# Side-chain replacements in a minibinder against a DUF4878 protein

A tyrosine on a loop, close to a phenylalanine and a tryptophan, marked the site on the target, a DUF4878 domain-containing protein from Halomicroarcula salinisoli. Nothing was measured experimentally: all structures and binding effects were computed.

Target sequence: MTLASKSDGRATVHATVEYTFPNRTPTNTDYMYLRQSGEEWRINRWFPEALRRRFASKTVREFFDTLYNDNDIGAANAMYYSDDGGPLEASSFDSYGGLENITTMVKSTEVVSEGDGQAEVHADVEYDTPNGTNTRTDYVYLKLHQGSWTIDSWLPEAIRESETETG

Starting binder sequence: MTKKQILENLPIDAFSQWAVMKALDNAGLASTFTKEEKQLFKELTDFVESSFNDDLPIEEEKEMKLLKKFNKAFKKFMKRLRKQ

A model of the two together, with the target as the first chain:
């Protein structure tokens, strides 16, 4: 058990927790958010590692739905870890005739790392555009902000492939 | 707390509910659970264990309905315990 922070009657503890089930005994690093009430410390919120990973995946799925399927670049920008409203610009989609001409289906997600308030999620995303339908792996990096996952950066696979292809 | 924040905590609440019932079970008190409470404990255990799978649940709407059912059943359980 490791004290991660403490100030003014609030503390965060990282606890290694062994869960006992009939067929397995998995181990998590759980975040325990504590509050002081008088002389006692009480658990205010317990954020299990299993749920932190699932919520990271969910946030990535919501991002693609919000941006493309709901066609809401403002709401997608609001999902970013930024006090400036995010980096997305509608003009970035002009080559497709506009953002509204792209729809997506997230086929799968994988949380490849999670810890220290950060997560890396790989998403296999099917894109349906005027240029055709294809599936690519996009890389989304997330940061916990005020107890919720926000997007720190997003690297579409097309950028990586352009670095390795002859043009 | 906003309604959205409360709903985002539903899976977290299920872990806490399981922990309470698991602690009572470890103390030898699960024999006093009603049939419905034994079913709740079983389903909570299944949910918590399933959350450790590398594969993520794909039926999020169904999961939300289950988690709300857990909340209702757990509230009834706690009310019964406080009357004792």
């Amino acid at each position: 058990m490791t004290l991660a922070s403490k100030s003014d009657g609030r503390a965060t503890v990282h606890a290694t927790v062994e869960y006992t089930f009939p067929n397995r005994t998995p181990t998590n690093t759980d975040y325990m958010y504590l509050r002081q009430s008088g002389e006692e410390w009480r658990i205010n919120r317990w954020f299990p590692e299993a749920l932190r990973r699932r919520f990271a995946s969910k946030t990535v799925r919501e991002f693609f739905d919000t941006l493309y399927n709901d066609n809401d670049i403002g709401a997608a920008n609001a999902m970013y870890y930024s006090d400036d409203g995010g980096p997305l610009e509608a003009s970035s989609f002009d080559s497709y005739g506009g953002l509204e001409n792209i729809t997506t289906m997230v086929k799968s997600t994988e949380v490849v790392s999670e810890g220290d308030g950060q997560a890396e999620v790989h998403a296999d995303v099917e894109y349906d555009t005027p240029n055709g339908t294809n599936t690519r792996t996009d890389y989304v990096y997330l940061k916990l902000h005020q107890g919720s996952w926000t997007i720190d950066s997003w690297l579409p696979e097309a950028i990586r492939e352009s670095e390795t292809e002859t043009g | 707390m906003t309604k959205k924040q409360i709903l985002e905590n539903l899976p977290i609440d299920a872990f806490s509910q399981w922990a309470v019932m698991k602690a009572l079970d470890n103390a030898g008190l699960a024999s006093t659970f009603t049939k419905e409470e034994k079913q709740l404990f079983k389903e909570l255990t299944d949910f918590v264990e399933s959350s450790f799978n590398d594969d993520l649940p794909i039926e999020e709407e169904k999961e939300m309905k289950l988690l709300k059912k857990f909340n209702k059943a757990f509230k009834k359980f706690m009310k019964r315990l406080r009357k004792q």

The binder had 84 residues and three helices. Each trial made replacements in the reference, the best design up to that point.

## Trial 1: p.Phe15Ile and p.Glu60Trp

Binder Phe15, in helix 1, lay against target Tyr19, Trp46, Pro48 and Leu51, while Glu60, in helix 3, grazed target Lys58. Given both replacements, predicted binding dropped sharply. No reliable bound arrangement emerged. Isoleucine may have filled the ring's hydrophobic niche poorly, although the bulky tryptophan could also have interfered.

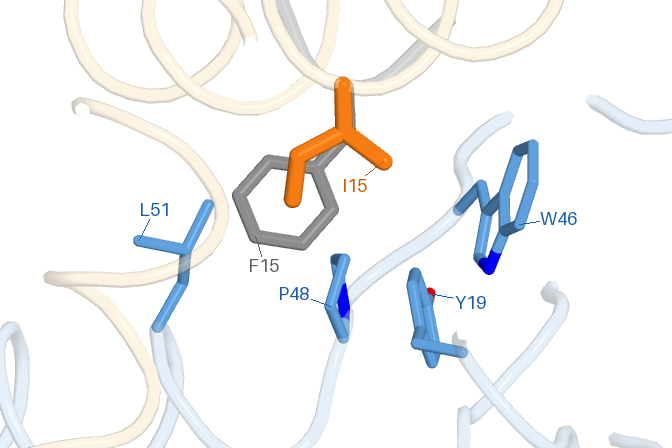
Close-up of p.Phe15Ile with target Tyr19, Trp46, Pro48 and Leu51, showing the old side chain in gray, the new in orange and target residues in blue. Each close-up shows one of several predicted models, with close polar atoms joined by dashes; a bond that most other predictions lack is treated as absent in the text.

## Trial 2: p.Glu8Pro and p.Thr45Ser

Binder Glu8, in helix 1, brushed target Phe55 and Ser148, and Thr45, in helix 2, rested on target Phe21. All told, the variant was predicted to bind far more weakly. Its placement was too uncertain to assign contacts. Proline may have disrupted the helix, and serine lacked threonine's methyl group for meeting the ring.

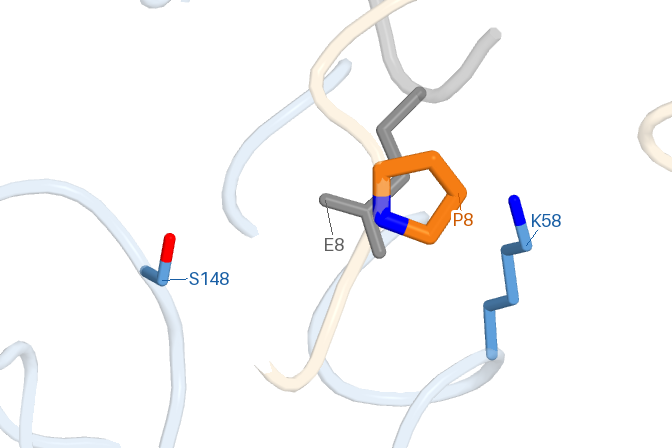
Close-up of p.Glu8Pro with target Lys58 and Ser148.

## Trial 3: p.Pro11Met and p.Arg82Lys

Binder Pro11, in helix 1, touched target Leu51 and Phe55; Arg82, in helix 3, had no lasting target contact. The computed call was a gain, and this pair became the reference.

Met11 kept proline's partners, and Lys82 stayed clear. Binder Asp54 gained contacts with target Arg53, Ser57 and Val111, while binder Glu63 lost its salt bridge to target Arg54. Methionine plausibly regularized the helix while preserving hydrophobic contact, but it was not tested alone.

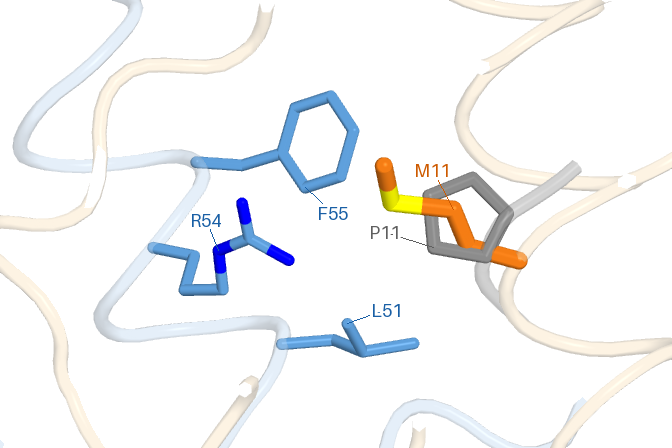
Close-up of p.Pro11Met with target Leu51, Arg54 and Phe55.

## Trial 4: p.Lys4Asn and p.Trp18Val

In binder helix 1, Lys4 touched target Phe55, hydrogen-bonded to Thr59 and formed a salt bridge with Glu62. Binder Trp18 lay against target Tyr19 and Phe21. With these replacements, modelled binding was roughly flat, and the reference stood.

Asn4 kept target Phe55 and hydrogen-bonded to Lys58, whereas Val18 lost touch with the target. Binder Gln5 gained a hydrogen bond to target Ser148. Either the old contacts were dispensable or the new ones compensated.

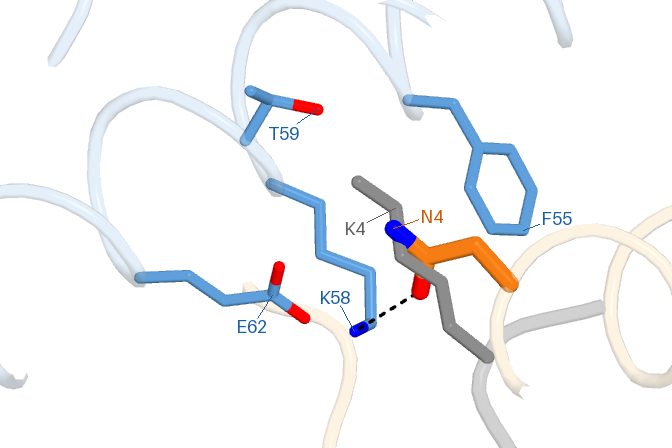
Close-up of p.Lys4Asn with target Phe55, Lys58, Thr59 and Glu62.

## Trial 5: p.Asp13Asn, p.Leu29Lys and p.Leu66Ile

Binder Asp13 (helix 1), Leu29 (a loop) and Leu66 (helix 3) had no persistent target partners. Against the reference, predicted binding was stronger, and all three replacements were carried forward. The new residues also stayed off the target, so contacts did not explain the gain. A shift toward positive charge or altered internal packing may have contributed.

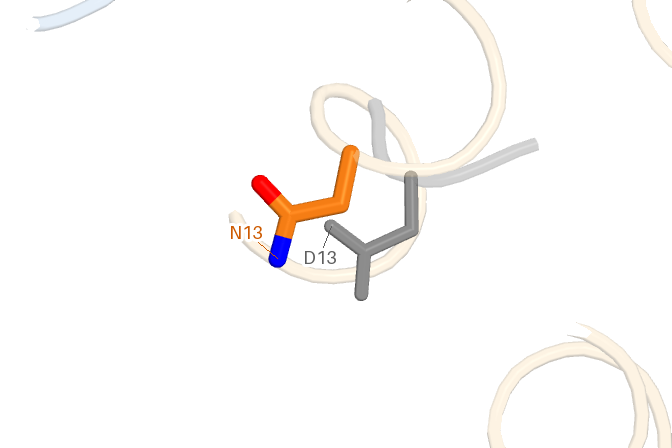
Close-up of p.Asp13Asn, with no target residue near enough to draw.

## Trial 6: p.Glu49Arg and p.Pro57Ala

Binder Glu49, in helix 2, touched target Phe21 and held Arg24 through a salt bridge and a backbone hydrogen bond. The binder's loop residue Pro57 skimmed target Arg54. The pair pushed predicted binding downward.

Arg49 kept only Phe21. Ala57 still skimmed target Arg54, but binder Leu56 lost its backbone hydrogen bond to that arginine. Charge repulsion near Arg24 or a looser loop could have been responsible.

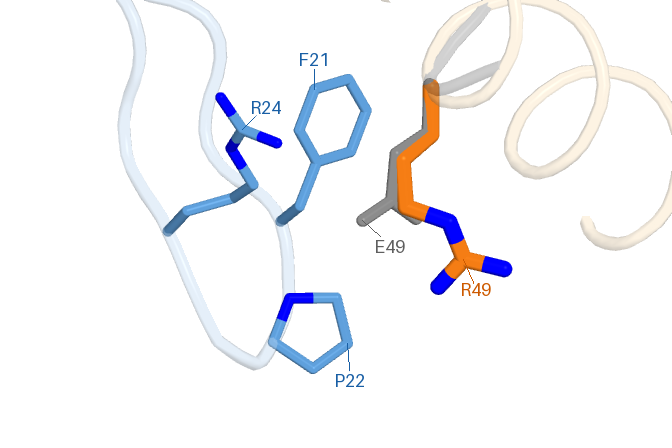
Close-up of p.Glu49Arg with target Phe21, Pro22 and Arg24.

## Trial 7: p.Ser16Gly and p.Ala73Leu

Binder Ser16, in helix 1, lightly touched target Trp46, and Ala73, in helix 3, made no regular target contact. Given these replacements, computed binding fell.

Neither new residue engaged the target. Binder Ile12 and Ala19 lost target Phe47 and Trp46, respectively, while binder Lys4 and Leu7 gained target Phe55. Helix 1 appeared to shift, perhaps because glycine loosened it or leucine crowded the fold.

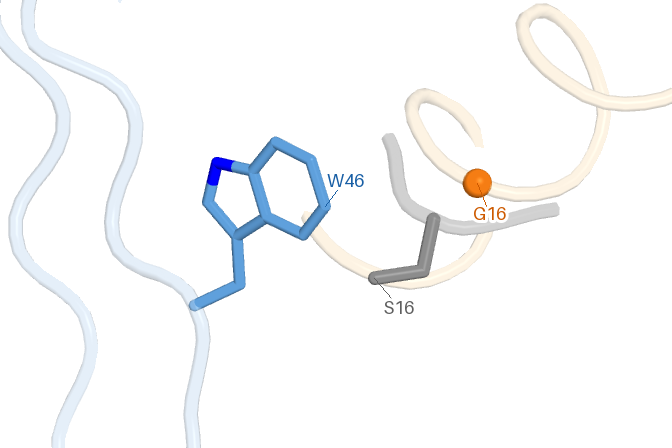
Close-up of p.Ser16Gly with target Trp46.

## Trial 8: p.Ser16Ala and p.Glu49Val

Binder Ser16 again began at the edge of target Trp46, and Glu49 against target Phe21 and Arg24. Overall, the variant was expected to bind much like the reference, which was retained.

Ala16 kept the glancing contact. Val49 held Phe21 but not Arg24, and binder Thr45 slipped off Phe21. The salt bridge therefore seemed nonessential, though helix-favoring alanine might have offset its loss.

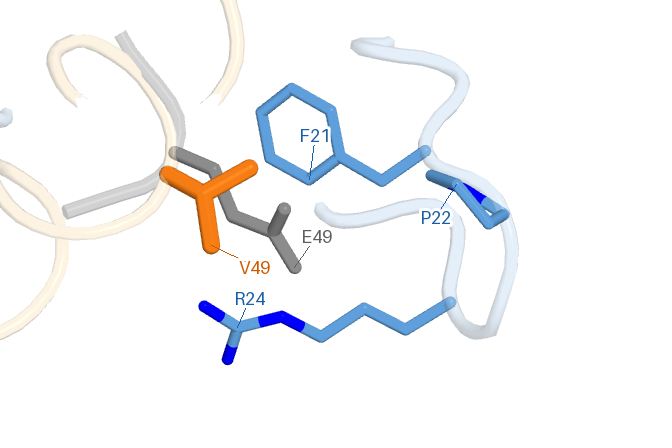
Close-up of p.Glu49Val with target Phe21, Pro22 and Arg24.

## Trial 9: p.Ala30Gly and p.Asn53Asp

Both binder residues sat in loops: Ala30 had no stable target partner, and Asn53 grazed target Arg54. The predicted result was a loss.

Gly30 stayed clear, and Asp53 formed a salt bridge with target Arg24. Binder Leu56, however, lost its packing and backbone hydrogen bond with target Arg54. That loss, or glycine's flexibility, may have outweighed the new charge pair.

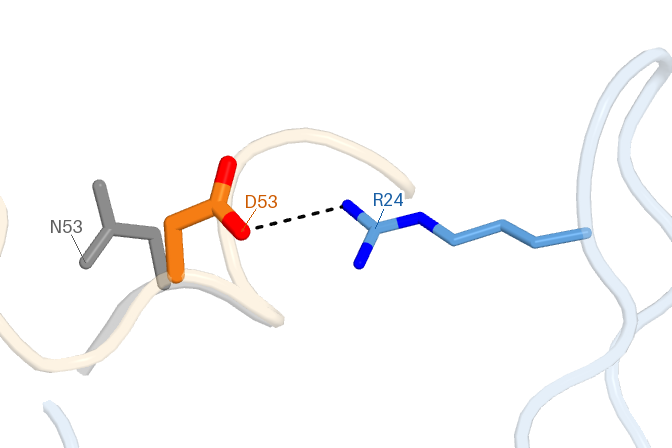
Close-up of p.Asn53Asp with target Arg24.

## Trial 10: p.Ala19His and p.Asp54Ala

Binder Ala19, in helix 1, touched target Trp46. The binder's loop residue Asp54 contacted target Arg53, Arg54 and Val111, with a salt bridge to Arg53 and a backbone hydrogen bond to Ser57. With this pair, modelled binding was up, and the variant became the reference.

His19 kept Trp46 and reached target Tyr19, both packing and hydrogen-bonding there. Ala54 retained target Arg53 and Ser57 without the salt bridge. Binder Met11 and the Pro57 backbone gained target Arg54, while binder Phe15 lost Trp46. Histidine's polar ring plausibly suited the aromatic patch, but alanine may also have let the loop settle.

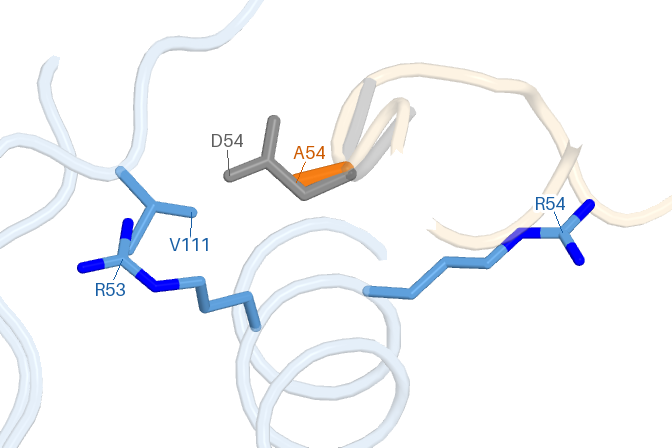
Close-up of p.Asp54Ala with target Arg53, Arg54 and Val111.

## Trial 11: p.Met11Arg and p.Val48Trp

Binder Met11 lay against target Leu51, Arg54 and Phe55, and Val48, in helix 2, against target Tyr19 and Phe21. Compared with the reference, predicted binding was much weaker. No dependable complex was obtained. Arginine may have been unwelcome in a hydrophobic patch beside another arginine, and tryptophan may have overfilled valine's space.

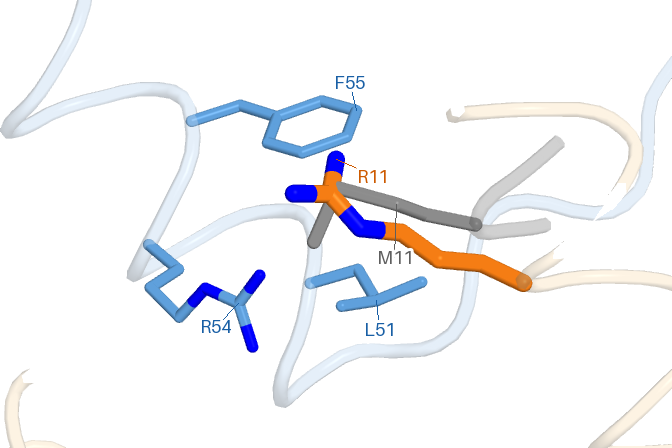
Close-up of p.Met11Arg with target Leu51, Arg54 and Phe55.

## Trial 12: p.Lys4Arg and p.Phe52Tyr

Binder Lys4 paired with target Glu62. Binder Phe52, in helix 2, nestled among target Tyr19, Phe21, Pro26, Asn28 and Ala50. The replacements left computed binding essentially unmoved and were not kept.

Arg4 preserved the salt bridge and added hydrogen bonds to target Thr59 and the Phe55 backbone. Tyr52 retained its neighbors and hydrogen-bonded to Asn28. Binder Thr45 lost target Phe21, and binder Glu49 lost its backbone bond to target Arg24, possibly cancelling those additions.

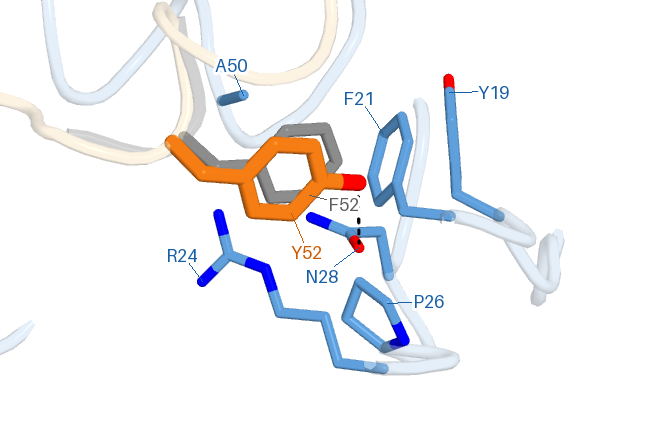
Close-up of p.Phe52Tyr with target Tyr19, Phe21, Arg24, Pro26, Asn28 and Ala50.

## Trial 13: p.Ile12Ala, p.Phe15Met and p.Phe52Leu

Binder Ile12, in helix 1, touched target Arg45, Phe47 and Phe55. Binder Phe15 met target Tyr19, Pro48, Ala50 and Leu51, and Phe52 occupied its pocket beside target Phe21. Given all three replacements, predicted binding dropped steeply.

Ala12 kept only Arg45, Met15 lost Ala50, and Leu52 exchanged target Pro26 and Asn28 for Pro48. Binder Ser51 also lost its hydrogen bond to target Arg54. Shrinking these hydrophobic side chains together probably left the interface underfilled.

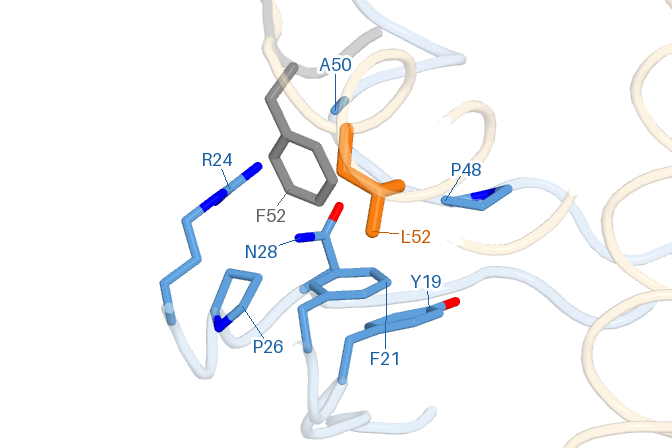
Close-up of p.Phe52Leu with target Tyr19, Phe21, Arg24, Pro26, Asn28, Pro48 and Ala50.

## Trial 14: p.Lys4Ile and p.Glu49Gln

Binder Lys4 and Glu49 formed salt bridges with target Glu62 and Arg24, respectively. On balance, the variant was predicted to bind more weakly.

Ile4 touched target Phe55 and Glu62, and Gln49 kept only target Phe21. Binder Glu8 gained a salt bridge to target Arg45, but binder Met11 and Pro57 lost target Arg54. Each original bridge had been removed earlier without a predicted penalty, so their joint loss or the rearrangement may have mattered.

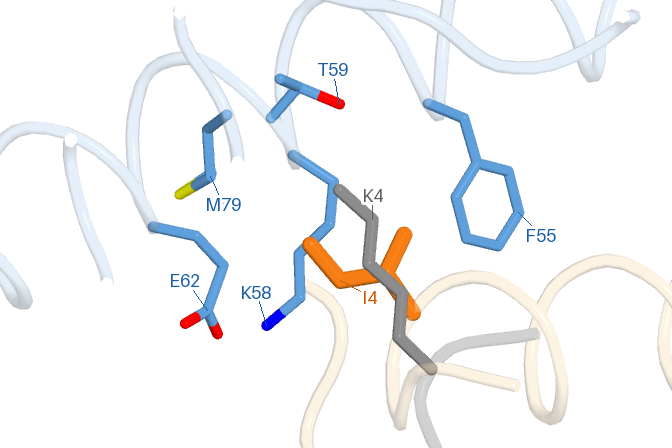
Close-up of p.Lys4Ile with target Phe55, Lys58, Thr59, Glu62 and Met79.

## Trial 15: p.Thr45Phe and p.Phe52Leu

Binder Thr45 and Phe52 both touched target Phe21, with Phe52 also reaching target Tyr19, Pro26, Asn28 and Ala50. The computed verdict was a large loss.

Phe45 met target Phe21 and Pro22, but Leu52 retained only Phe21. Together with trials 12 and 13, this suggested that the pocket preferred an aromatic ring, although leucine was never tested alone.

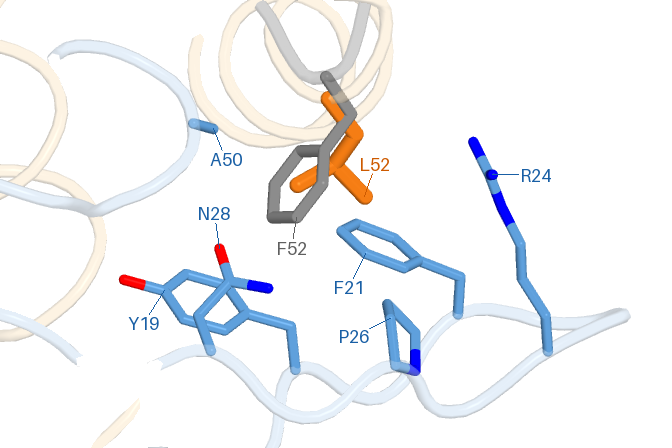
Close-up of p.Phe52Leu with target Tyr19, Phe21, Arg24, Pro26, Asn28 and Ala50.

## The final design

The best design came from trial 10 and carried p.Pro11Met, p.Asp13Asn, p.Ala19His, p.Leu29Lys, p.Asp54Ala, p.Leu66Ile and p.Arg82Lys. It was predicted to bind far better than the start, with a confidently modelled interface.

Final binder sequence: MTKKQILENLMINAFSQWHVMKALDNAGKASTFTKEEKQLFKELTDFVESSFNADLPIEEEKEMKILKKFNKAFKKFMKRLKKQ

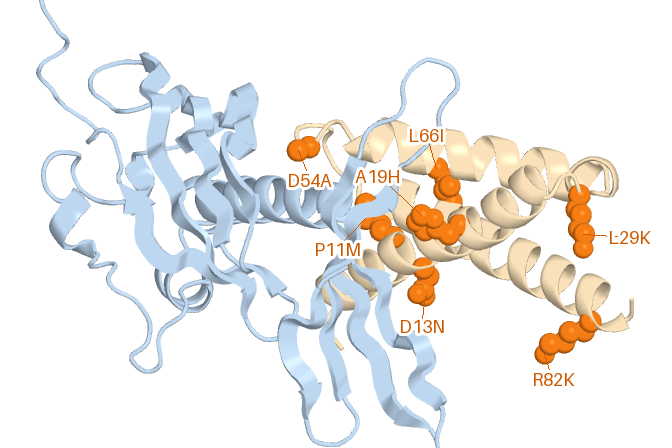
The whole final complex, with the target pale blue, the binder pale orange and side chains differing from the start as orange spheres.

## What the target wanted

The predictions favored aromatic rings at binder positions 15 and 52, around target Tyr19, with phenylalanine at the former and phenylalanine or tyrosine at the latter. Hydrophobic binder Met11 and Ile12 covered target Leu51, Phe55 and Phe47, while compact Thr45 and Val48 met target Phe21. Binder His19 offered a hydrogen-bonding ring to target Tyr19. The binder loop from Ala54 to Ile58 lay along the target helix, with backbone bonds to target Arg54 and Ser57 and a salt bridge from binder Asp55 to target Arg61.

Binder positions 4, 18 and 49 appeared more tolerant, and added polar contacts did not ensure a predicted gain. Although replacements always came in groups, the predictions argued against shrinking the hydrophobic anchors, putting charge at binder position 11 or bulk at 48, placing proline or glycine within helix 1, and loosening the loop's hold on target Arg54.